The starting design is a 65-residue minibinder, modelled against an element excision factor XisI family protein from Cyanophyceae.

Target sequence: MESRYRYLNILETIIRDYYNWVNDANNDTDEYCLIIDRERGYFLLHSISWEGDRRYDRTMIFVRLKNDKIWIETDETKRGITPDLLQAGIPNTEIVLGFLPPSKRPLSDFALC

Starting binder: GPYENFFRLEDDKLKNVIKAAVLSGMLAYLQEAAEYLSPEEKERFERISERVFRENPELRELAGV

Folding the sequences together gives this model.
């Protein structure tokens, strides 16, 4: 059974929920950019903010489908996106903590690659 | 909400959440969120956390616990 479509839907729901959440708390100095490419399986939440004349440009979430697994490449949410994935029923063996160097990934029970 | 329900994941999945939190530097947030759980749920979270740290000394060192 094809899981790619199911995973794309789960990822889109999760990242849109985070986007809506940060926008509800927005204080006008921050702009949040939601970038979704379902064909390539890329899901990004990006922020642009100003502190006086200084501009900050950050990726908050970058998650992608790669080789039929969910790769968490960036996750700067306080809670972590991992609980959302597990609660949606995605097995730990299909999640990769891409933000970790390969040598540290075995400290988790998630996939190595 | 969907966020508090993850504390009710089965033990193996909650262990996965705790390990990911340690590895991403987010354990303190998880512990703070756990303060809003019922006493029984908080005790379960703490018991499972201690088991993770007992079974994974390197994660204990990373977490500072």
């Amino acid at each position: 059974m094809e899981s790619r479509y199911r995973y794309l839907n789960i990822l889109e729901t999760i990242i849109r929920d985070y986007y809506n959440w940060v926008n509800d708390a927005n204080n006008d100095t921050d702009e949040y950019c939601l970038i979704i490419d379902r064909e390539r399986g890329y899901f990004l939440l990006h922020s642009i903010s100003w502190e006086g004349d200084r501009r900050y440009d950050r990726t908050m979430i970058f998650v992608r489908l790669k080789n039929d697994k969910i790769w968490i490449e960036t996750d700067e949410t306080k809670r972590g996106i991992t609980p959302d994935l597990l609660q949606a029923g995605i097995p730990n063996t299909e999640i990769v903590l891409g933000f970790l160097p390969p040598s540290k990934r075995p400290l988790s029970d998630f996939a190595l690659c | 909400g969907p966020y508090e329900n993850f504390f009710r994941l089965e033990d193996d999945k909650l262990k996965n959440v705790i390990k990911a939190a340690v590895l991403s530097g987010m354990l303190a947030y998880l512990q703070e969120a756990a303060e809003y759980l019922s006493p029984e749920e908080k005790e379960r979270f703490e018991r499972i956390s201690e088991r993770v740290f007992r079974e994974n000394p390197e994660l204990r060192e990373l977490a500072g616990v």

The binder's first helix lies across the target's Thr82, Pro83, Phe99, Leu100 and the stretch from Leu107 to Phe110. Its opening loop reaches target Arg79, Pro83 and Leu86, its second helix meets Lys78 and Arg79, and its fourth rests against Leu107.

Nothing here was made or tested in a lab; all structures and binding effects are predictions. Every substitution is in the binder, and each variant is compared with the parent sequence, the best design up to that point.

## Variant 1: position 3

Tyr3, in the opening loop, lies against the target's Arg79. What happens on changing tyrosine 3 to phenylalanine?

Result: Predicted binding is essentially unchanged, and the parent stays. Phe3 makes the same contact, so the hydroxyl seems dispensable.

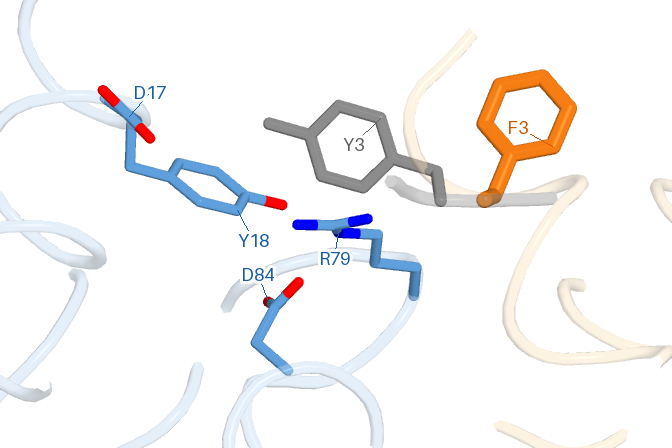
Tyrosine 3 to phenylalanine near target Arg79, with the old side chain gray, the new one orange and target residues blue. Throughout, dashed lines are the polar contacts of just the one model drawn; some don't hold up in repeat predictions, and the text doesn't count them.

## Variant 2: positions 13 and 29

Lys13, in the first helix, grazes the target's Leu86, while Tyr29, in the second, rests against Lys78 and Arg79. What about lysine 13 to tyrosine with tyrosine 29 to glycine?

Result: This is a poorer predicted binder, with no reliable placement on the target. Glycine removes the ring and tends to loosen helices, though either substitution could be responsible.

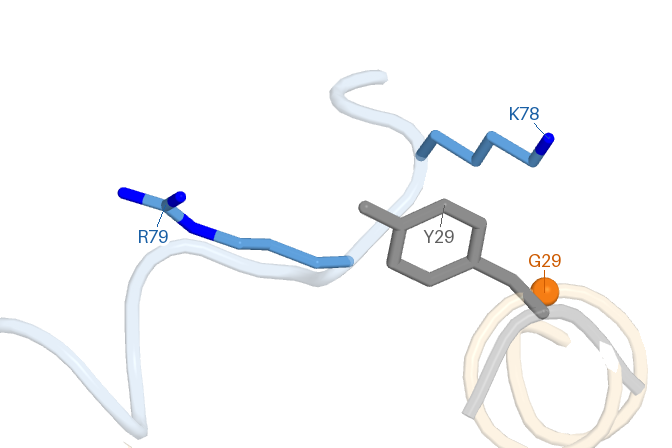
Tyrosine 29 to glycine, beside target Lys78 and Arg79.

## Variant 3: position 6

Phe6, in the opening loop, touches the target's Pro83. How does phenylalanine 6 to leucine fare?

Result: The predicted effect is positive, and this becomes the parent sequence. Leu6 still meets Pro83. Binder Lys13 settles against target Leu86, and binder Asn16 gains hydrogen bonds to target Asn92 and the Asp109 backbone, although the binder's Ala20 and Met26 lose contacts. The smaller side chain may let the binder seat differently.

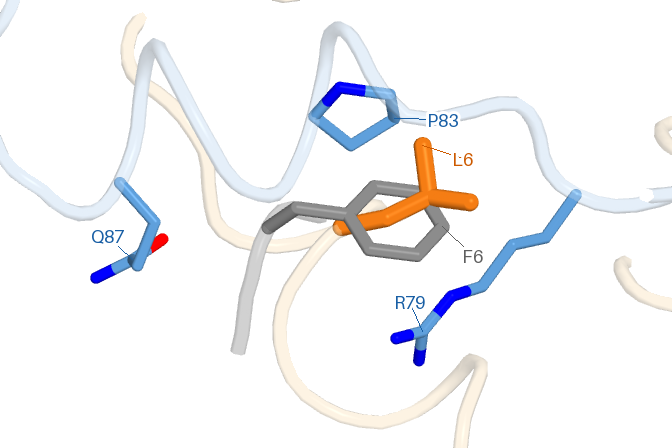
Phenylalanine 6 to leucine, with target Arg79, Pro83 and Gln87.

## Variant 4: positions 13 and 16

Lys13 now contacts the target's Leu86, and Asn16, one helical turn along, makes those two hydrogen bonds and touches target Phe110. What follows from lysine 13 to glutamate plus asparagine 16 to isoleucine?

Result: The pair is expected to hurt greatly. Glu13 only brushes Leu86, and Ile16 touches Asn92, Asp109 and Phe110 without hydrogen bonding. The charge reversal or isoleucine's branching near the backbone could be at fault.

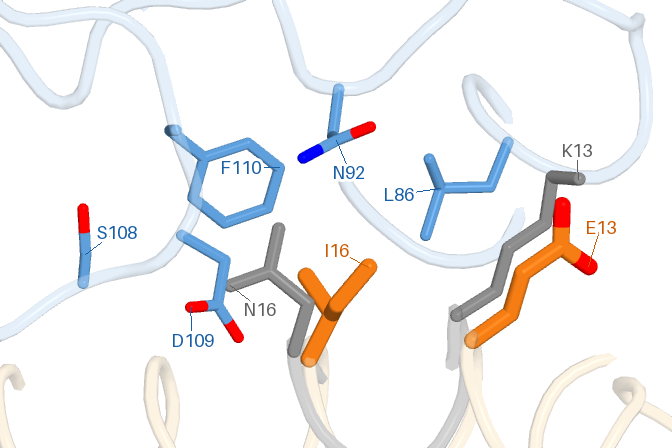
Asparagine 16 to isoleucine and lysine 13 to glutamate, with target Leu86, Asn92, Asp109 and Phe110.

## Variant 5: positions 6 and 16

Leu6 sits on the target's Pro83, and Asn16 bonds to Asn92 and Asp109. What if we combine leucine 6 to phenylalanine with asparagine 16 to glutamine?

Result: The variant is a poorer predicted binder. Phe6 touches target Arg79 and Pro83, while Gln16 loses both hydrogen bonds and the contact with target Phe110. Undoing the earlier gain at position 6 might alone explain this.

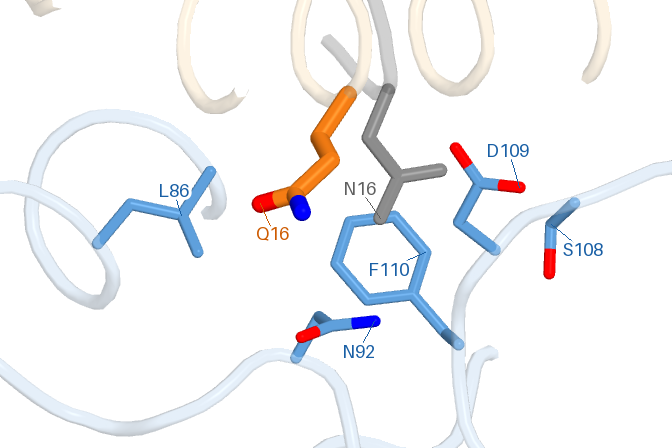
Asparagine 16 to glutamine, near target Asn92, Asp109 and Phe110.

## Variant 6: position 62

Leu62, in the fourth helix, only skims the target's Leu107. What does leucine 62 to aspartate do?

Result: The predicted effect is strongly negative, and the binder's position becomes uncertain. So light a contact hardly explains this; Leu62 may support the binder's own fold.

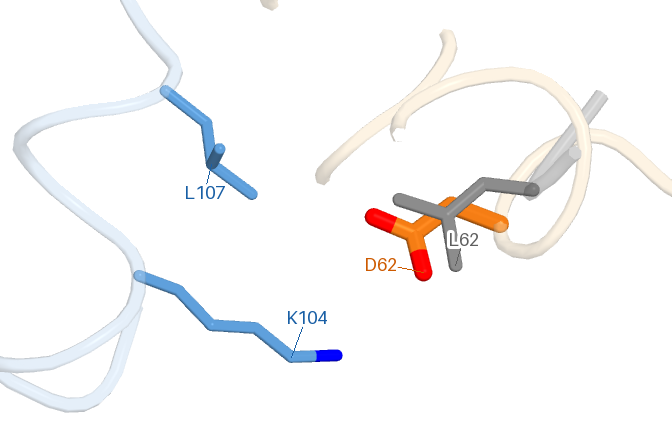
Leucine 62 to aspartate, near target Lys104 and Leu107.

## Variant 7: position 17

Val17, in the first helix, presses against the target's Pro83. How does valine 17 to alanine compare?

Result: It is a much poorer predicted binder, lacking a dependable docked structure. Alanine is probably too short to cover the proline's nonpolar ring.

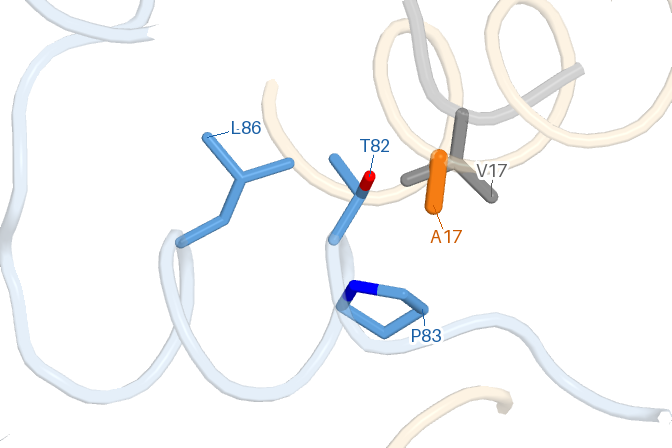
Valine 17 to alanine, with target Thr82, Pro83 and Leu86.

## Variant 8: position 29

In this parent, Tyr29 lies along the target's Lys78. What comes of tyrosine 29 to valine?

Result: This is expected to hurt badly, and no trustworthy complex emerges. A broad ring can cover a lysine's hydrocarbon stem, which short, branched valine probably cannot.

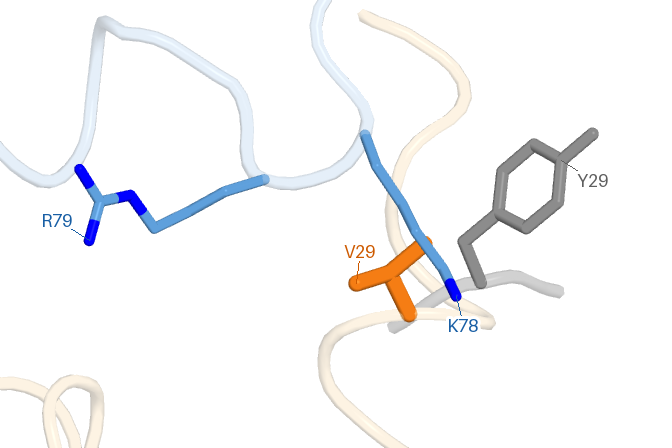
Tyrosine 29 to valine, beside target Lys78 and Arg79.

## Variant 9: position 9

Leu9, in the opening loop, contacts the target's Pro83 and Gln87. What is the effect of leucine 9 to phenylalanine?

Result: The predicted effect is strongly negative. Phe9 keeps both contacts and adds target Leu86, but binder Tyr3 leaves target Arg79, binder Lys13 leaves Leu86, and binder Asn16 loses its hydrogen bond to target Asn92. Despite gains at binder Ala20, the ring seems to displace useful neighbors.

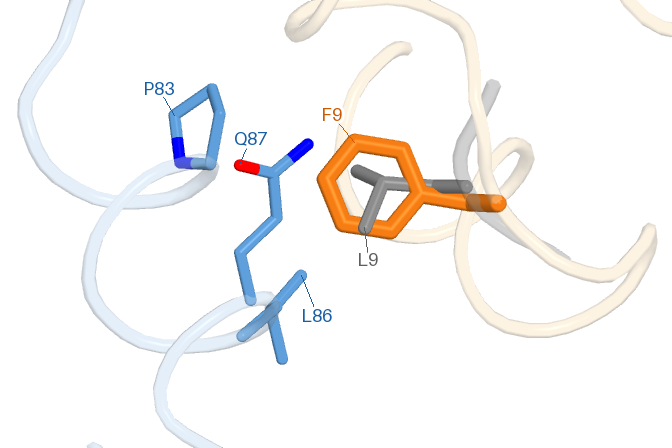
Leucine 9 to phenylalanine, with target Pro83, Leu86 and Gln87.

## Variant 10: positions 16 and 62

Asn16 bonds to the target's Asn92 and Asp109, while Leu62 lightly touches Leu107. What about asparagine 16 to valine together with leucine 62 to phenylalanine?

Result: This is a far poorer predicted binder, and its binding mode is unresolved. Valine suits helices poorly and phenylalanine might crowd the fold, but their effects cannot be separated.

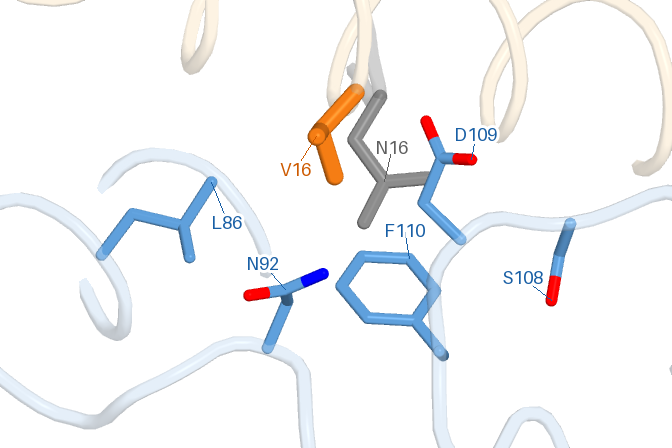
Asparagine 16 to valine, near target Asn92, Asp109 and Phe110.

## Variant 11: position 19

Lys19, in the first helix, touches the target's Ser108 and forms a salt bridge with Asp109. How does lysine 19 to tryptophan turn out?

Result: The substitution is expected to hurt severely, leaving no convincing fit. Tryptophan cannot pair with the aspartate's negative charge, and its bulk may add to the cost.

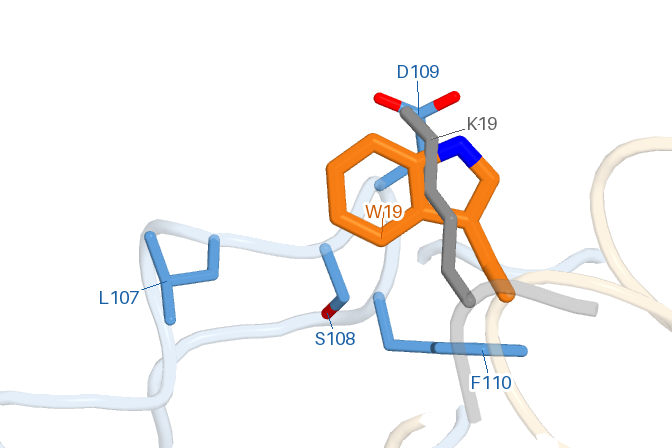
Lysine 19 to tryptophan, beside target Ser108 and Asp109.

## Variant 12: positions 3 and 9

Tyr3 meets the target's Arg79, and Leu9 meets Pro83 and Gln87. What happens with tyrosine 3 to proline and leucine 9 to arginine?

Result: The predicted effect is strongly negative, with no well-defined complex. Proline constrains the loop and arginine brings charge to a largely nonpolar contact; either might be disruptive.

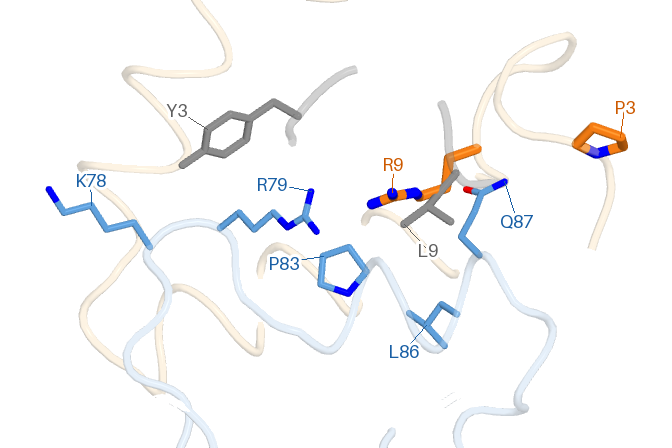
Tyrosine 3 to proline and leucine 9 to arginine, overlaid on the parent's pose, with target Arg79, Pro83 and Gln87.

## Variant 13: positions 3 and 19

Tyr3 rests on the target's Arg79, and Lys19 pairs with Asp109. How do tyrosine 3 to isoleucine and lysine 19 to methionine fare together?

Result: They give a poorer predicted binder. Both new residues touch the same partners, but the salt bridge disappears, as do binder Asn16's hydrogen bonds. The missing charge is a plausible cause, though position 3 may contribute.

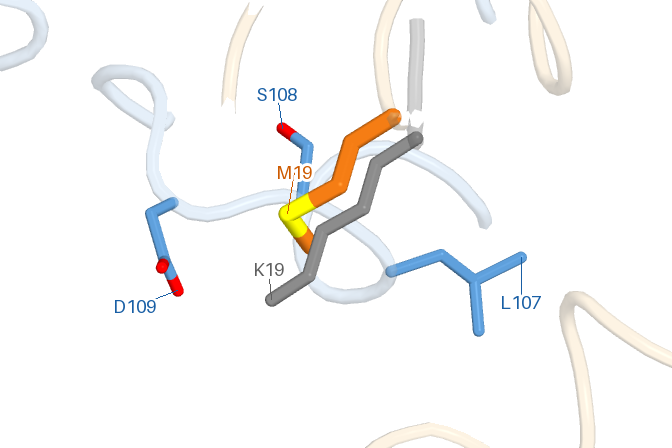
Lysine 19 to methionine, with target Leu107, Ser108 and Asp109.

## Variant 14: positions 23 and 29

Leu23, in the first helix, nestles among the target's Leu100, Leu107 and Ser108, while Tyr29 covers Lys78. What of leucine 23 to phenylalanine with tyrosine 29 to leucine?

Result: The combination is expected to hurt greatly, and the binder cannot be placed with assurance. Phe23 may overfill its niche, or losing the ring at position 29 may be enough.

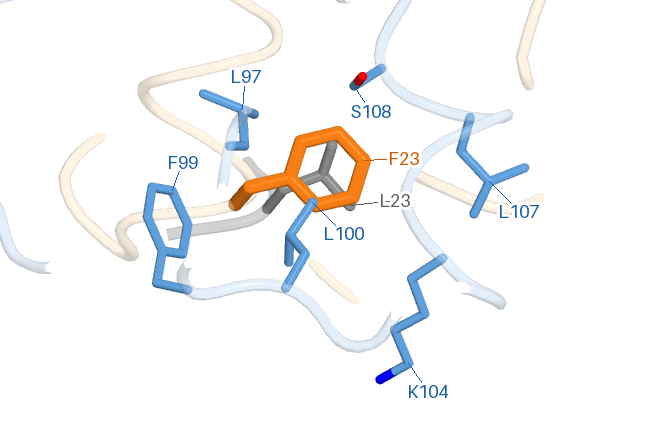
Leucine 23 to phenylalanine, among target Phe99, Leu100, Leu107 and Ser108.

## Variant 15: positions 4 and 26

Glu4, in the opening loop, has no consistent partner, and Met26, in the second helix, just brushes the target's Thr77 and Lys78. What follows from glutamate 4 to aspartate and methionine 26 to lysine?

Result: This is a much better predicted binder and becomes the parent sequence. Asp4 forms a salt bridge with target Arg79. Lys26 hydrogen bonds to the backbone of target Asp75 and Thr77 and touches Lys78 and Gly80. Binder Asn16 loses its hydrogen bonds, but two new polar anchors on one target region probably outweigh that. Neither substitution can take sole credit.

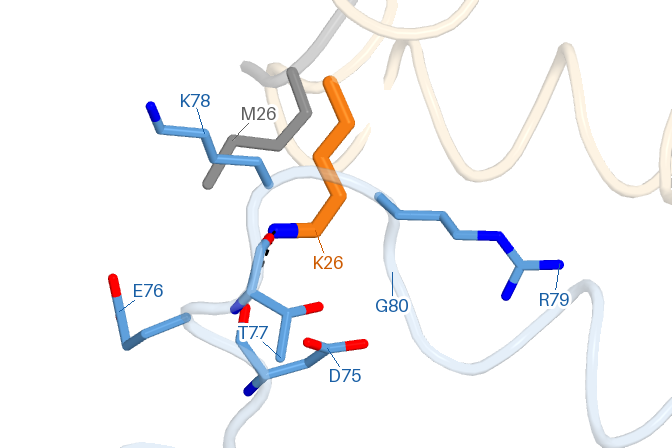
Methionine 26 to lysine, with target Asp75 through Gly80.

## Variant 16: position 26

Lys26 now bonds to the target's backbone at Asp75 and Thr77. What does lysine 26 to histidine do?

Result: The predicted effect is strongly negative. His26 keeps both hydrogen bonds and touches more target residues, so its contacts do not explain the drop. Lysine's positive charge may matter, or the cause may lie elsewhere, since binder Leu9 loses target Leu86 and binder Asn16 loses target Asn92.

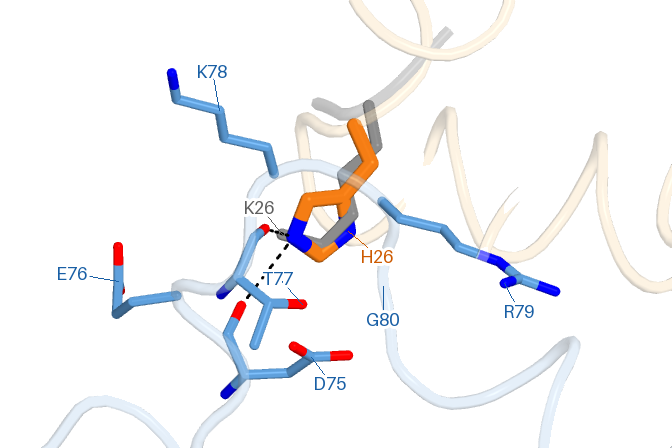
Lysine 26 to histidine, with target Asp75 through Gly80.

## Variant 17: positions 2 and 16

Pro2 makes no lasting contact in this parent, and Asn16 touches the target's Asn92 and Phe110 without hydrogen bonding. How about proline 2 to glutamate with asparagine 16 to leucine?

Result: The pair is expected to help, and both substitutions carry forward. Glu2 finds no regular partner, while Leu16 reaches target Leu86, Asn92, Asp109 and Phe110, although binder Leu9 loses Leu86. Leucine suits helices and nonpolar neighbors, making it the likelier contributor, but it is not tried alone.

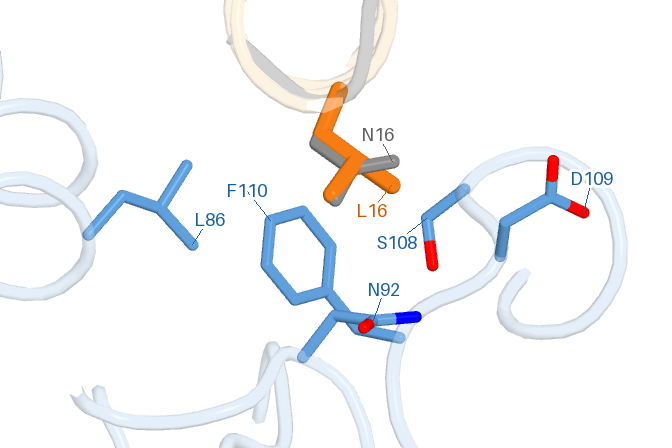
Asparagine 16 to leucine, among target Leu86, Asn92, Asp109 and Phe110.

## Variant 18: positions 20 and 59

Ala20, in the first helix, touches the target's Thr82, and Leu59, in the fourth, touches Leu107. What comes of alanine 20 to leucine plus leucine 59 to alanine?

Result: The variant is a far poorer predicted binder. Leu20 additionally reaches target Leu97, but Ala59 loses its hold, and binder Asp4's salt bridge breaks. Added bulk may shift the helix, or trimming position 59 may remove needed support.

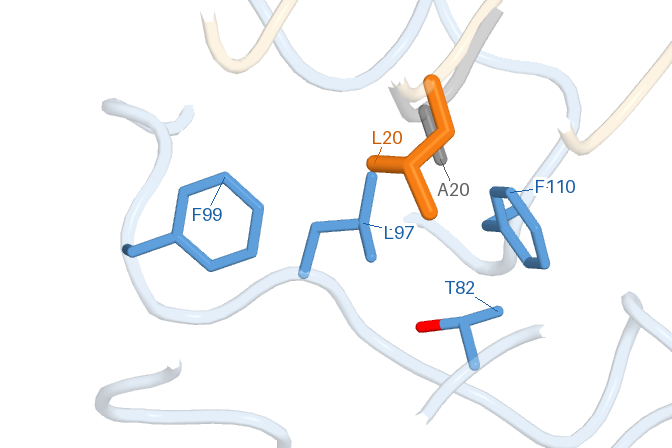
Alanine 20 to leucine, with target Thr82, Leu97, Phe99 and Phe110.

## Variant 19: positions 26 and 29

Lys26 bonds to the target's Asp75 and Thr77 backbone, and Tyr29 lies against Lys78 and Arg79. What happens with lysine 26 to tryptophan and tyrosine 29 to aspartate?

Result: These substitutions are expected to hurt considerably. Trp26 merely grazes target Glu76, and Asp29 finds no stable partner despite the positive charges nearby. Binder Asp4's salt bridge and binder Asn5's hydrogen bonds to target Gln87 also vanish, suggesting that the disturbance spreads to the opening loop.

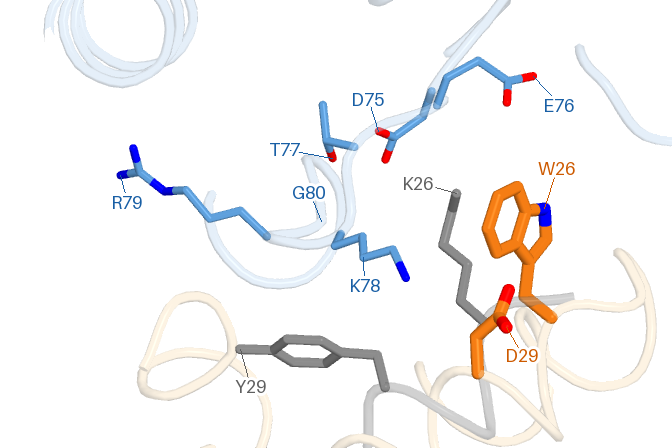
Lysine 26 to tryptophan and tyrosine 29 to aspartate, with target Asp75 through Gly80.

## The overall best design

Variant 17 is the best design, a much better predicted binder than the start, with a confidently modelled interface. It carries proline 2 to glutamate, glutamate 4 to aspartate, phenylalanine 6 to leucine, asparagine 16 to leucine and methionine 26 to lysine.

Final binder: GEYDNLFRLEDDKLKLVIKAAVLSGKLAYLQEAAEYLSPEEKERFERISERVFRENPELRELAGV

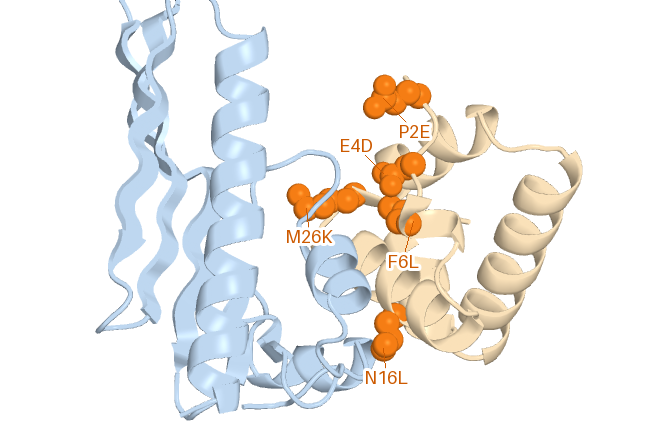
The whole final complex, with the target pale blue, the binder pale orange and side chains that differ from the start as orange spheres.

## What this target wants

The predictions favor moderately sized nonpolar side chains at the center of the interface. The binder's Leu6 and Val17 cover target Pro83, its Leu9 meets Gln87, and its Leu16 lies between Leu86 and Phe110. Binder Ala20 fits against target Thr82, while binder Leu23 and Leu59 meet target Leu107.

Around that center, they favor specific polar partners: binder Asp4 for target Arg79, Lys19 for target Asp109, and Lys26 for the target backbone at Asp75 and Thr77. Binder Asn5 hydrogen bonds to target Gln87, though it is never varied. Binder Tyr29 is best kept against target Lys78 and Arg79, since every variant replacing it is a poorer predicted binder.

The clearest things to avoid, each tried alone, are bulky rings at binder positions 6, 9 and 19, shrinking 17 or 29, histidine at 26 and aspartate at 62. Evidence at positions 16, 20, 23 and 59 is less certain because it comes from paired substitutions. Touching more target residues is not enough, and the predictions favor side chains that fit while leaving the rest of the interface well seated.